# Substitutions in an antibody Fv designed against cytochrome b5

Target, cytochrome b5: MSGEKKIITLAELQEHDTAKSLWIAINNHVYDITKFLDEHPGGEEVLLDQAGQRATEAFEDVGHSNEARELMKDYHIGELAKDDHEGGYEPQTSSCKLS

Starting Fv, numbered sequentially along each chain: VH: QVQLVQSGAEVKKPGASVKVSCKASGYTFTDPKISWVRQAPGQGLEWMGVIGAGNSAKYAQKLQGRVTMTTDTSTSTAYMELRSLRSDDTAVYYCARKIRLGGFVWGQGTTVTVSS VL: DIQMTQSPSSLSASVGDRVTITCRASEDLILALSWYQQKPGKAPKLLIYAIDKLQTGVPSRFSGSGSGTDFTLTISSLQPEDFATYYCQQSEDGTTFGQGTKLEIK

Structure prediction before any mutation:
Amino acid sequence: MSGEKKIITLAELQEHDTAKSLWIAINNHVYDITKFLDEHPGGEEVLLDQAGQRATEAFEDVGHSNEARELMKDYHIGELAKDDHEGGYEPQTSSCKLS
Amino acid sequence: QVQLVQSGAEVKKPGASVKVSCKASGYTFTDPKISWVRQAPGQGLEWMGVIGAGNSAKYAQKLQGRVTMTTDTSTSTAYMELRSLRSDDTAVYYCARKIRLGGFVWGQGTTVTVSS
Amino acid sequence: DIQMTQSPSSLSASVGDRVTITCRASEDLILALSWYQQKPGKAPKLLIYAIDKLQTGVPSRFSGSGSGTDFTLTISSLQPEDFATYYCQQSEDGTTFGQGTKLEIK
């Protein structure tokens, strides 16, 4: 079990966008889901689309169950750096999307 | 919807440099990562490199030392500069953004002609 | 670097034909293999991603298949608008393209 907590930048996250090394960030937590492909064949297409990305909206829009969220905990490897957090760092789009 | 709009055509002499811009236009530009690909006349597609967040770049080995890629997140614009131009750098230069595992959306292309 | 080799380099076919184009990787790919269509003067257009997933808006006559090192793009019934150059691309380790296959009208 090498689930050490670490701080991961968006630049580092983006380096892990292939089937050989696949990370995603959901709610500012980073998950290494590379082995998810081997353990859950046929059900992983939505996750692959989020390879190397901050994927909170995409993940939540798919409607993943609480069971899926619990399963994801086994793949947790760290947290996004504060400057790369989604919720507090997307001001340019909120008012433009109002209308 | 996000579109990639590139700067206009360039004509250069051997030994000069060129800098091509690629502006993401649309409502949201959240995870900047822009690849650059070129295509010489009558030839296939050649990957040049990729530039991501924090100006983290990787370049094709053939171009290492002659190319610099940057981003400006405040303007949602990526740049590719190719230095010490040679006639065989004549090509259409494309920027592209990954939208799926293995899939890209492409800018319209920028023709760069290098002639002596 | 993973080398991508397309076959054939060019192909002549008639409207209505079933066409296959192959791509061979120098080492195994897991999933990140895609296909593009390019018409003269235009940017490449994504057709297939993740080996066999059809991009939105692409006609269902296009399909992808393969595993390991061998991959195929199939057009089940060729249409006039399908005459173009086709490229495979891997993005498992860096990014490389096949040299292209020019599909011409017979």

All structures and binding effects described here were computed, and none was measured.

## 1. Heavy-chain K33S+R100K

In the starting design, the first reference, Lys33 (CDR-H1) lay against target Gln14, hydrogen-bonded to its backbone and formed a salt bridge with target Asp17. Arg100 (CDR-H3) paired with target Asp49. The mutant was predicted to weaken binding and was dropped.

Ser33 and Lys100 only grazed their partners, and heavy-chain Pro32, Lys58 and Leu101 also lost contacts. Serine lacks lysine's reach and charge, while lysine lacks arginine's broad guanidinium group, so either substitution could have been responsible.

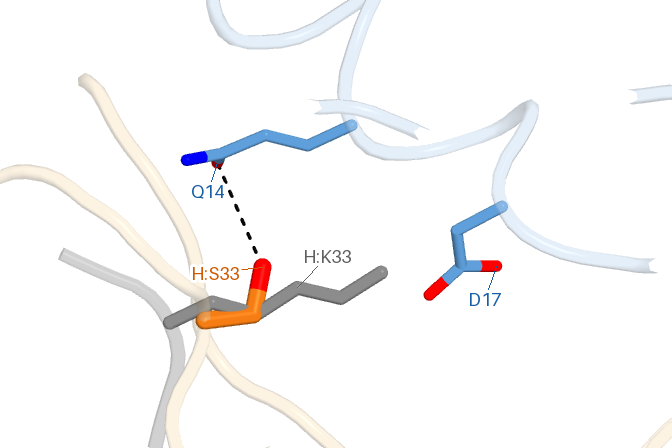
Heavy-chain K33S near target Gln14 and Asp17, with the old side chain gray, the new one orange and target residues blue. Each close-up shows one of several predicted models, with close polar atoms joined by dashes; a bond that most other predictions lack is treated as absent in the text.

## 2. Light-chain K53R+E92Q

Lys53 (CDR-L2) formed a salt bridge with target Glu45, while Glu92 (CDR-L3) skimmed target Thr18, Ala19 and Lys20. Predicted binding was weaker, so the reference stood.

Arg53 lost the bridge despite keeping its charge, and light-chain Tyr49 hydrogen-bonded to Glu45 instead. Gln92 settled against Lys20, but heavy-chain Leu101 left Thr18. The new contacts apparently did not offset the losses.

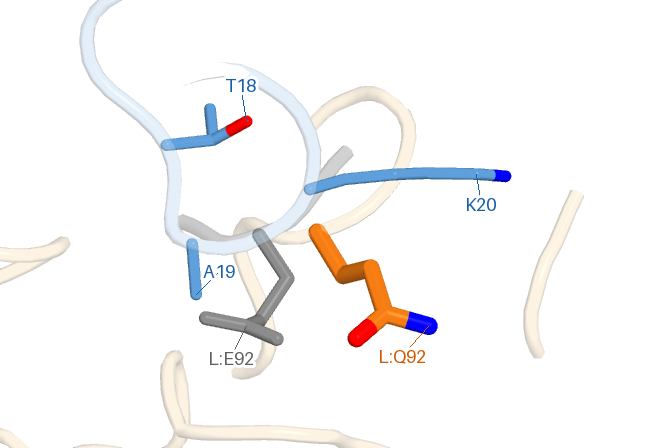
Light-chain E92Q beside target Thr18, Ala19 and Lys20.

## 3. Heavy-chain F29L+L101N

Phe29 (CDR-H1) had no lasting target contact, whereas Leu101 (CDR-H3) rested on target Thr18 and Leu48. The pair was predicted to be neutral and was not kept.

Leu29 stayed out of the interface, and Asn101 only brushed target Asp17, Ala19 and Leu48. This suggested that the leucine's hydrophobic packing was dispensable here.

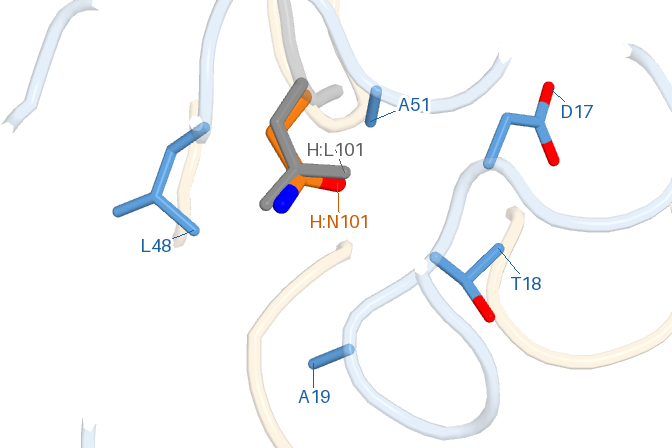
Heavy-chain L101N among target Asp17, Thr18, Ala19 and Leu48.

## 4. Heavy-chain L101H + light-chain D52S

Heavy-chain Leu101 again started against target Thr18 and Leu48, and light-chain Asp52 (CDR-L2) had no consistent partner. The result was a predicted gain, and this mutant became the reference.

His101 preserved the packing and added hydrogen bonds to the Leu48 backbone and, through its own backbone, to target Asp49. Light-chain framework Tyr49 also bonded to target Glu45. A ring able both to pack and to hydrogen-bond plausibly helped, although Ser52, still out of contact, could have contributed by removing a negative charge.

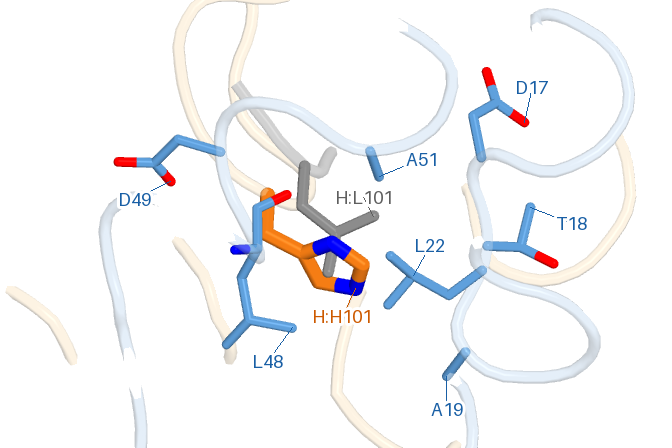
Heavy-chain L101H with target Thr18, Leu48, Asp49 and their neighbors.

## 5. Heavy-chain H101R + light-chain K53A

Heavy-chain His101 engaged target Thr18, Leu48 and Asp49, while light-chain Lys53 now made only glancing contact with target Glu45. This mutant was expected to be a much weaker binder and was discarded.

Arg101 retained just a faint contact with Leu48, Ala53 had no steady partner, and light-chain Tyr49 lost its bond to Glu45. A long, charged arginine may fit poorly where more compact residues were tolerated, but its effect was not isolated.

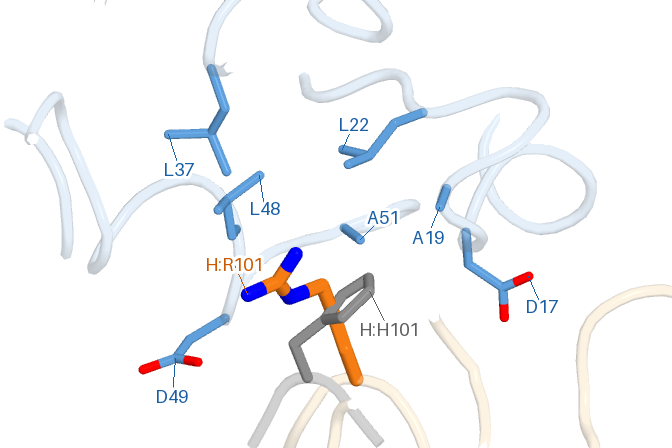
Heavy-chain H101R near target Asp17, Ala19, Leu48 and Asp49.

## 6. Heavy-chain K33T + light-chain I30V

Heavy-chain Lys33 held target Gln14 and Asp17, and light-chain Ile30 (CDR-L1) leaned on target Ala19. The predicted loss was large, leaving the reference unchanged.

The complex could not be modelled reliably, so the new contacts were unknown. Threonine cannot form lysine's salt bridge, which made it a likelier cause than the modest trimming of isoleucine to valine.

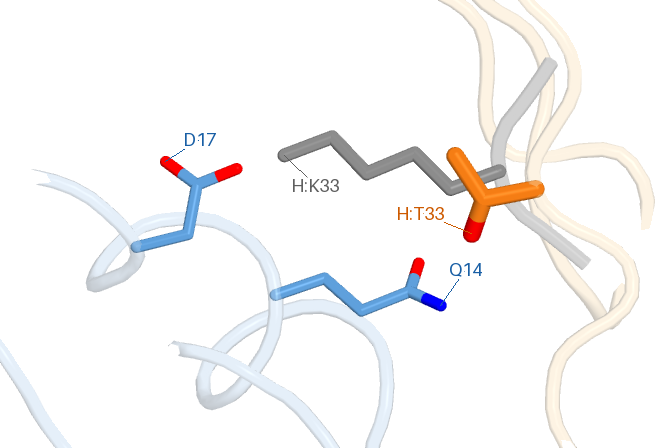
Heavy-chain K33T, overlaid on the reference pose, with target Gln14 and Asp17.

## 7. Heavy-chain D31N + light-chain I30S

Heavy-chain Asp31 (CDR-H1) lay against target Leu10 and Arg54, forming a salt bridge with the arginine and a hydrogen bond to its backbone. Light-chain Ile30 touched target Ala19. Together the substitutions were predicted to be strongly deleterious, and neither was kept.

No dependable binding geometry emerged. Asparagine keeps aspartate's shape without the charge that complements Arg54, and serine gives up hydrophobic surface. Either could have mattered.

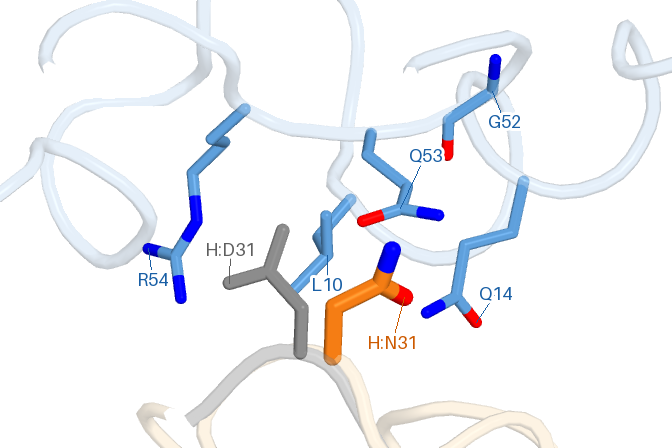
Heavy-chain D31N, placed on the reference pose, near target Leu10, Gln14 and Arg54.

## 8. Heavy-chain T30N+P32E

These CDR-H1 residues hydrogen-bonded through their backbones, Thr30 to target Arg54 and Pro32 to target Gln14. Predicted binding was about the same, and the reference stayed.

The Asn30 backbone now bonded to Gln14, while Glu32 lay against target Gln53 and hydrogen-bonded to it. Heavy-chain Asp31 lost part of its hold on Arg54, and heavy-chain His101 left target Thr18. Gains and losses seemingly cancelled.

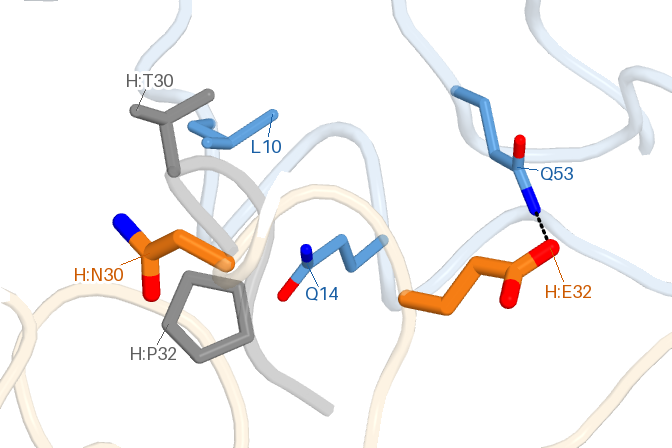
Heavy-chain T30N+P32E with target Leu10, Gln14 and Gln53, the reference overlaid on the mutant's pose.

## 9. Heavy-chain R100K + light-chain E92Q

Heavy-chain Arg100 was paired with target Asp49, and light-chain Glu92 sat loosely by target Thr18, Ala19 and Lys20. Predicted binding was far weaker, so the mutant was set aside.

Its placement on the target was too uncertain to assign contacts. Both substitutions had appeared in earlier predicted losses, but never alone. Lysine's failure to maintain the Asp49 bridge in mutant 1 offered one possible explanation.

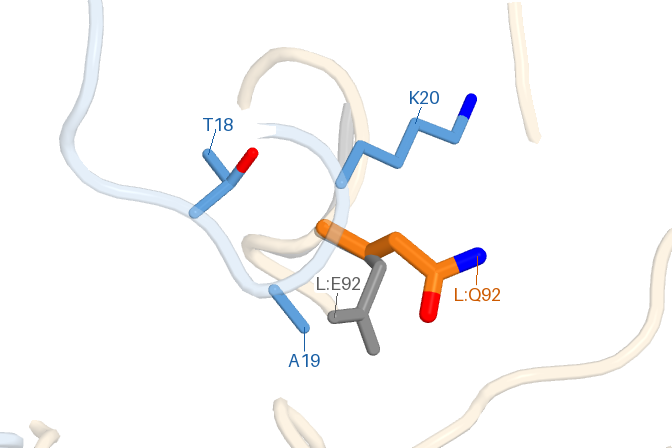
Light-chain E92Q, superimposed on the reference pose, beside target Thr18, Ala19 and Lys20.

## 10. Heavy-chain A53Y+R100K

Ala53 (CDR-H2) sat against target Leu10, with its backbone hydrogen-bonded to target Gln14, and Arg100 bridged to target Asp49. The combination was predicted to weaken binding greatly and was rejected.

Again there was no trustworthy model of the complex. Tyrosine may have been too bulky for so close an approach, but R100K, common to other predicted losses, could also have accounted for the result.

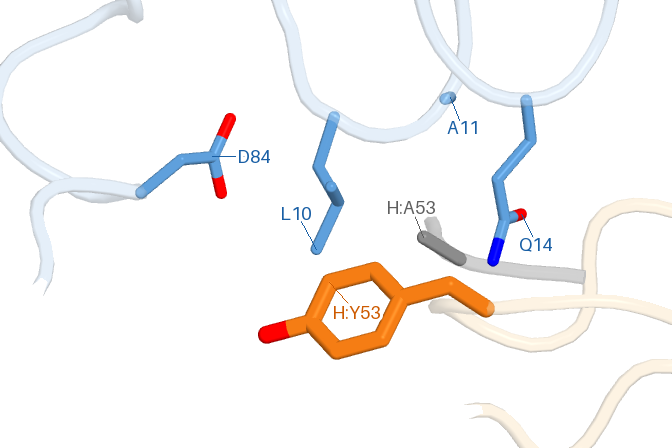
Heavy-chain A53Y near target Leu10, Ala11, Gln14 and Asp84.

## 11. Heavy-chain T30R+P32Y

Thr30 and Pro32 still offered only backbone hydrogen bonds, to target Arg54 and Gln14 respectively. This pair was predicted to be beneficial and was carried forward in the new reference.

Arg30 lay along target Leu10, formed a salt bridge with target Asp84 and bonded to Gln14 through its backbone. Tyr32 made packing and hydrogen-bond contacts with target Gln53. Between them, Asp31 exchanged its bond to the Arg54 backbone for one from its own backbone to Gln14. Bringing side chains into play probably helped, though contact with Gln53 had not sufficed in mutant 8.

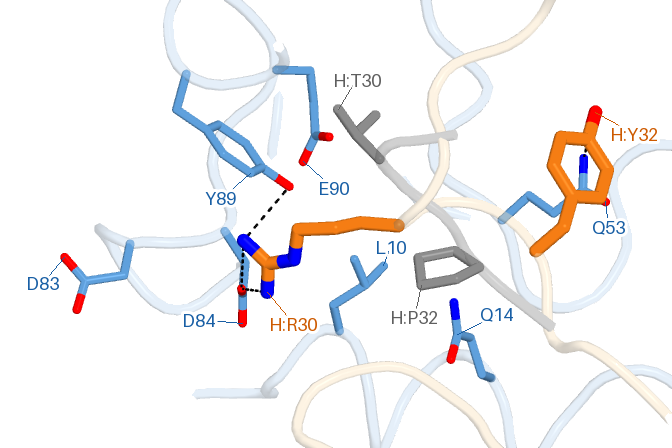
Heavy-chain T30R+P32Y with target Leu10, Gln14, Gln53, Asp84 and nearby residues.

## 12. Heavy-chain Y27S+R30E

Tyr27 (CDR-H1) made no persistent contact, while Arg30 engaged target Leu10, Gln14 and Asp84. The predicted effect was neutral, and the reference was retained.

Ser27 remained uninvolved, Glu30 kept only the backbone bond to Gln14, and heavy-chain Tyr32 lost its hydrogen bond to target Gln53. The contacts did not explain this tolerance. It hinted that the Asp84 bridge mattered little and that Tyr32 packing may have contributed more to the preceding predicted gain.

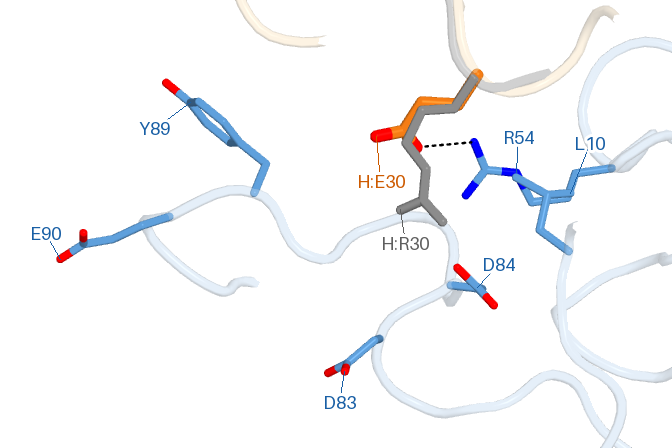
Heavy-chain R30E near target Leu10, Arg54, Asp83 and Asp84.

## 13. Heavy-chain S56T + light-chain I30F

Heavy-chain Ser56 (CDR-H2) grazed target Ala11 and Glu15, and light-chain Ile30 rested on target Ala19 and Lys20. Binding was predicted to be essentially unchanged, so neither substitution was adopted.

Thr56 was just as peripheral as serine, and Phe30 kept the packing with Ala19 alone. This site seemed to accommodate a larger hydrophobic group without rewarding it.

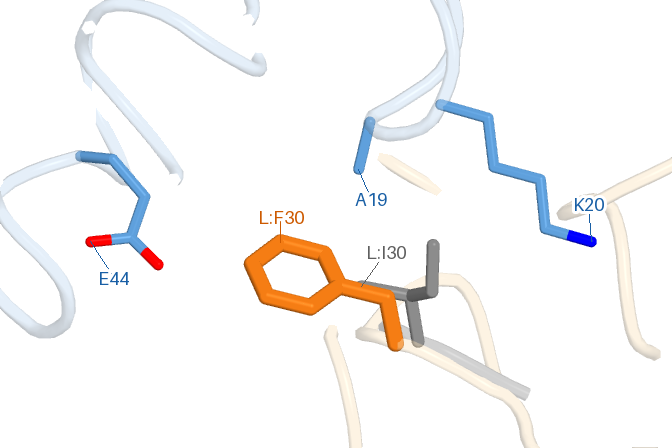
Light-chain I30F with target Ala19, Lys20 and Glu44.

## 14. Heavy-chain H101L + light-chain A32D

Heavy-chain His101 lay against target Thr18 and Leu48, with hydrogen bonds to Leu48 and Asp49. Light-chain Ala32 (CDR-L1) had no stable contact. The mutant was predicted to strengthen binding and became the reference.

The restored Leu101 kept the packing but gave up the hydrogen bonds. Asp32 reached Thr18 and hydrogen-bonded to the backbone of target Ala19. Heavy-chain Lys98 (CDR-H3) regained the salt bridge to target Asp17 seen in the starting design, while light-chain Leu31 left Leu48. A carboxylate is a good acceptor for a backbone NH, so anchoring this target loop plausibly outweighed the losses.

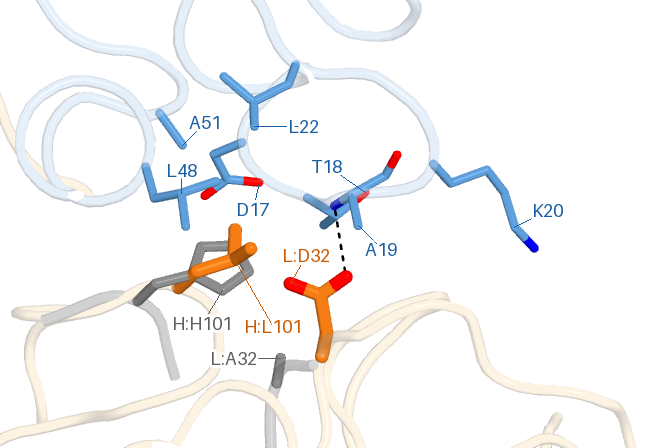
Heavy-chain H101L + light-chain A32D among target Asp17, Thr18, Ala19 and Leu48.

## 15. Light-chain S91T+E92S

In CDR-L3, Ser91 lightly touched target Thr18, and Glu92 now lay against target Lys20. There was neither a predicted gain nor a predicted loss, and the reference stood.

Thr91 stayed marginal, and Ser92 only skimmed Thr18 and Lys20. An acid at position 92 therefore seemed unnecessary here, a caution against blaming the earlier E92Q outcomes simply on lost charge.

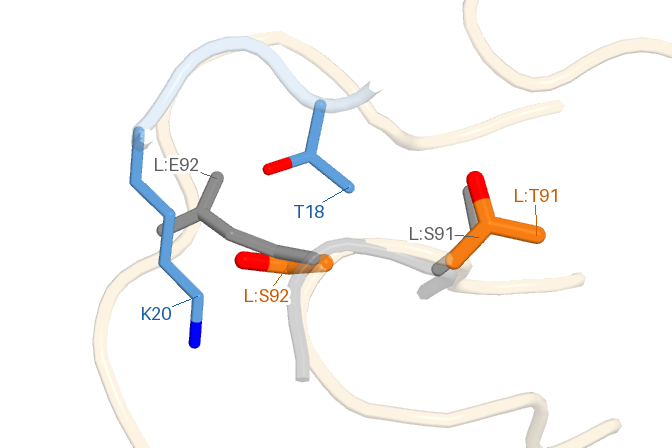
Light-chain S91T+E92S beside target Thr18 and Lys20.

## 16. Heavy-chain A53P + light-chain D32A

Heavy-chain Ala53 nestled against target Leu10 and Ala11, with a backbone bond to target Gln14. Light-chain Asp32 held target Thr18 and Ala19. A large predicted loss ruled this mutant out.

Pro53 contacted Leu10, Ala11 and Gln14 but lost the hydrogen bond, perhaps because proline lacks a backbone NH and constrains the loop. Ala32 let go of the target. A new bond from heavy-chain Arg30 to the backbone of target Asp83 evidently did not compensate, and both substitutions may have contributed.

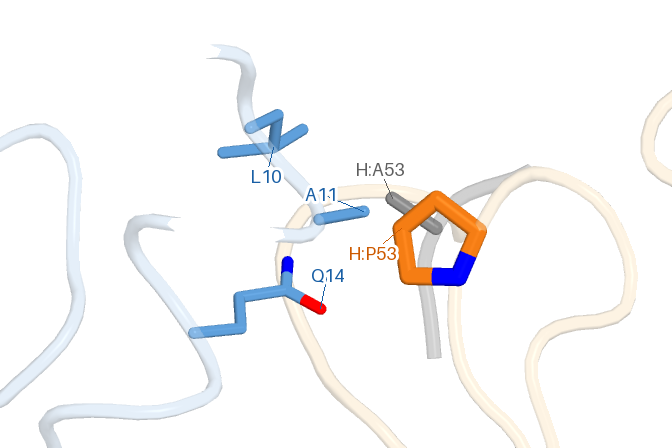
Heavy-chain A53P with target Leu10, Ala11 and Gln14.

## 17. Heavy-chain A53S + light-chain I30L

Heavy-chain Ala53 contacted target Leu10, Ala11 and Gln14, while light-chain Ile30 covered target Ala19 and Lys20. The substitutions were predicted to be neutral and were not carried forward.

Ser53 and Leu30 reproduced the old contacts, including the backbone bond to Gln14, and heavy-chain Leu101 additionally reached Ala19. Closely matched side-chain sizes probably explained the tolerance.

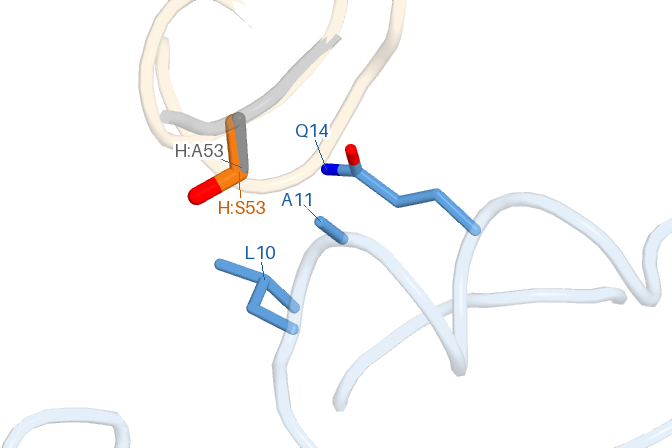
Heavy-chain A53S with target Leu10, Ala11 and Gln14.

## 18. Heavy-chain K33H + light-chain D32H

Heavy-chain Lys33 bonded to target Gln14 and Asp17, and light-chain Asp32 engaged target Thr18 and the Ala19 backbone. The mutant was expected to be a far weaker binder, and the reference remained.

His33 still lay against Gln14 but made neither the hydrogen bond nor the salt bridge, and His32 had no lasting contact. Heavy-chain Lys58 also lost target Glu15, and heavy-chain Leu101 lost Thr18. Mostly uncharged histidine was probably a poor replacement for both a long cation and a small anion.

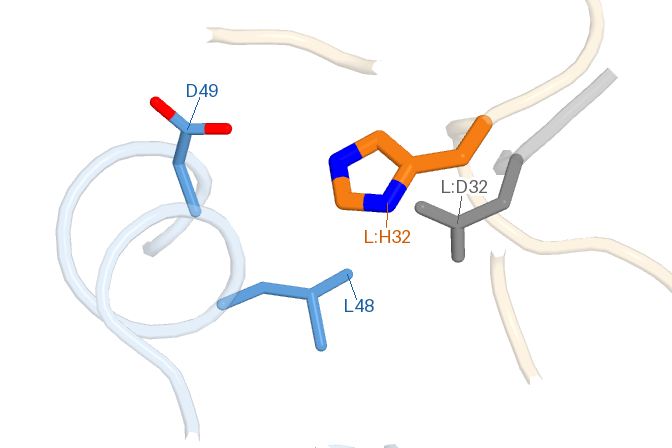
Light-chain D32H near target Leu48 and Asp49, the reference overlaid on the mutant's pose.

## The best design and what the predictions favor

Mutant 14 was the best overall, with predicted binding far stronger than that of the starting design and a confidently modelled interface. It carried heavy-chain T30R+P32Y and light-chain A32D+D52S, with heavy-chain position 101 back at leucine.

Final Fv: VH: QVQLVQSGAEVKKPGASVKVSCKASGYTFRDYKISWVRQAPGQGLEWMGVIGAGNSAKYAQKLQGRVTMTTDTSTSTAYMELRSLRSDDTAVYYCARKIRLGGFVWGQGTTVTVSS VL: DIQMTQSPSSLSASVGDRVTITCRASEDLILDLSWYQQKPGKAPKLLIYAISKLQTGVPSRFSGSGSGTDFTLTISSLQPEDFATYYCQQSEDGTTFGQGTKLEIK

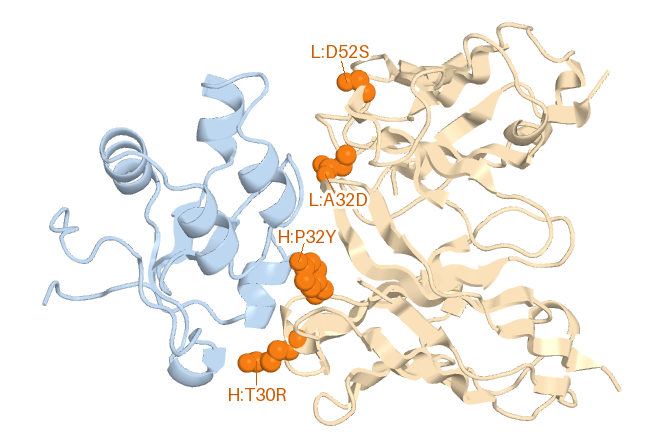
The final complex, with the target pale blue, the Fv pale orange and side chains that differ from the start as orange spheres.

The predictions favor a binder that matches this target's charges locally. On the heavy chain, that means Lys33 and Lys98 facing target Asp17, Lys58 facing Glu15, Arg100 facing Asp49, and Asp31 facing Arg54. Every mutant altering Asp31, Lys33 or Arg100 was a predicted loss, though each carried a second substitution. Lys58 and Lys98 were never varied.

Around those charges, the favored heavy chain has a small alanine or serine at 53 against target Leu10 and Ala11, with its backbone bond to Gln14 intact. It has tyrosine at 32 against target Gln53, introduced together with the more replaceable Arg30, and leucine or histidine at 101 against target Thr18 and Leu48. The favored light chain has aspartate at 32 to meet the target Ala19 backbone, and a sizeable hydrophobic residue at 30 beside it.

The predictions argue against tyrosine or proline at heavy-chain 53, arginine at heavy-chain 101, and giving up light-chain Asp32. They also discourage replacing the tested heavy-chain anchors Asp31, Lys33 and Arg100, even with such conservative-looking substitutions as D31N and R100K.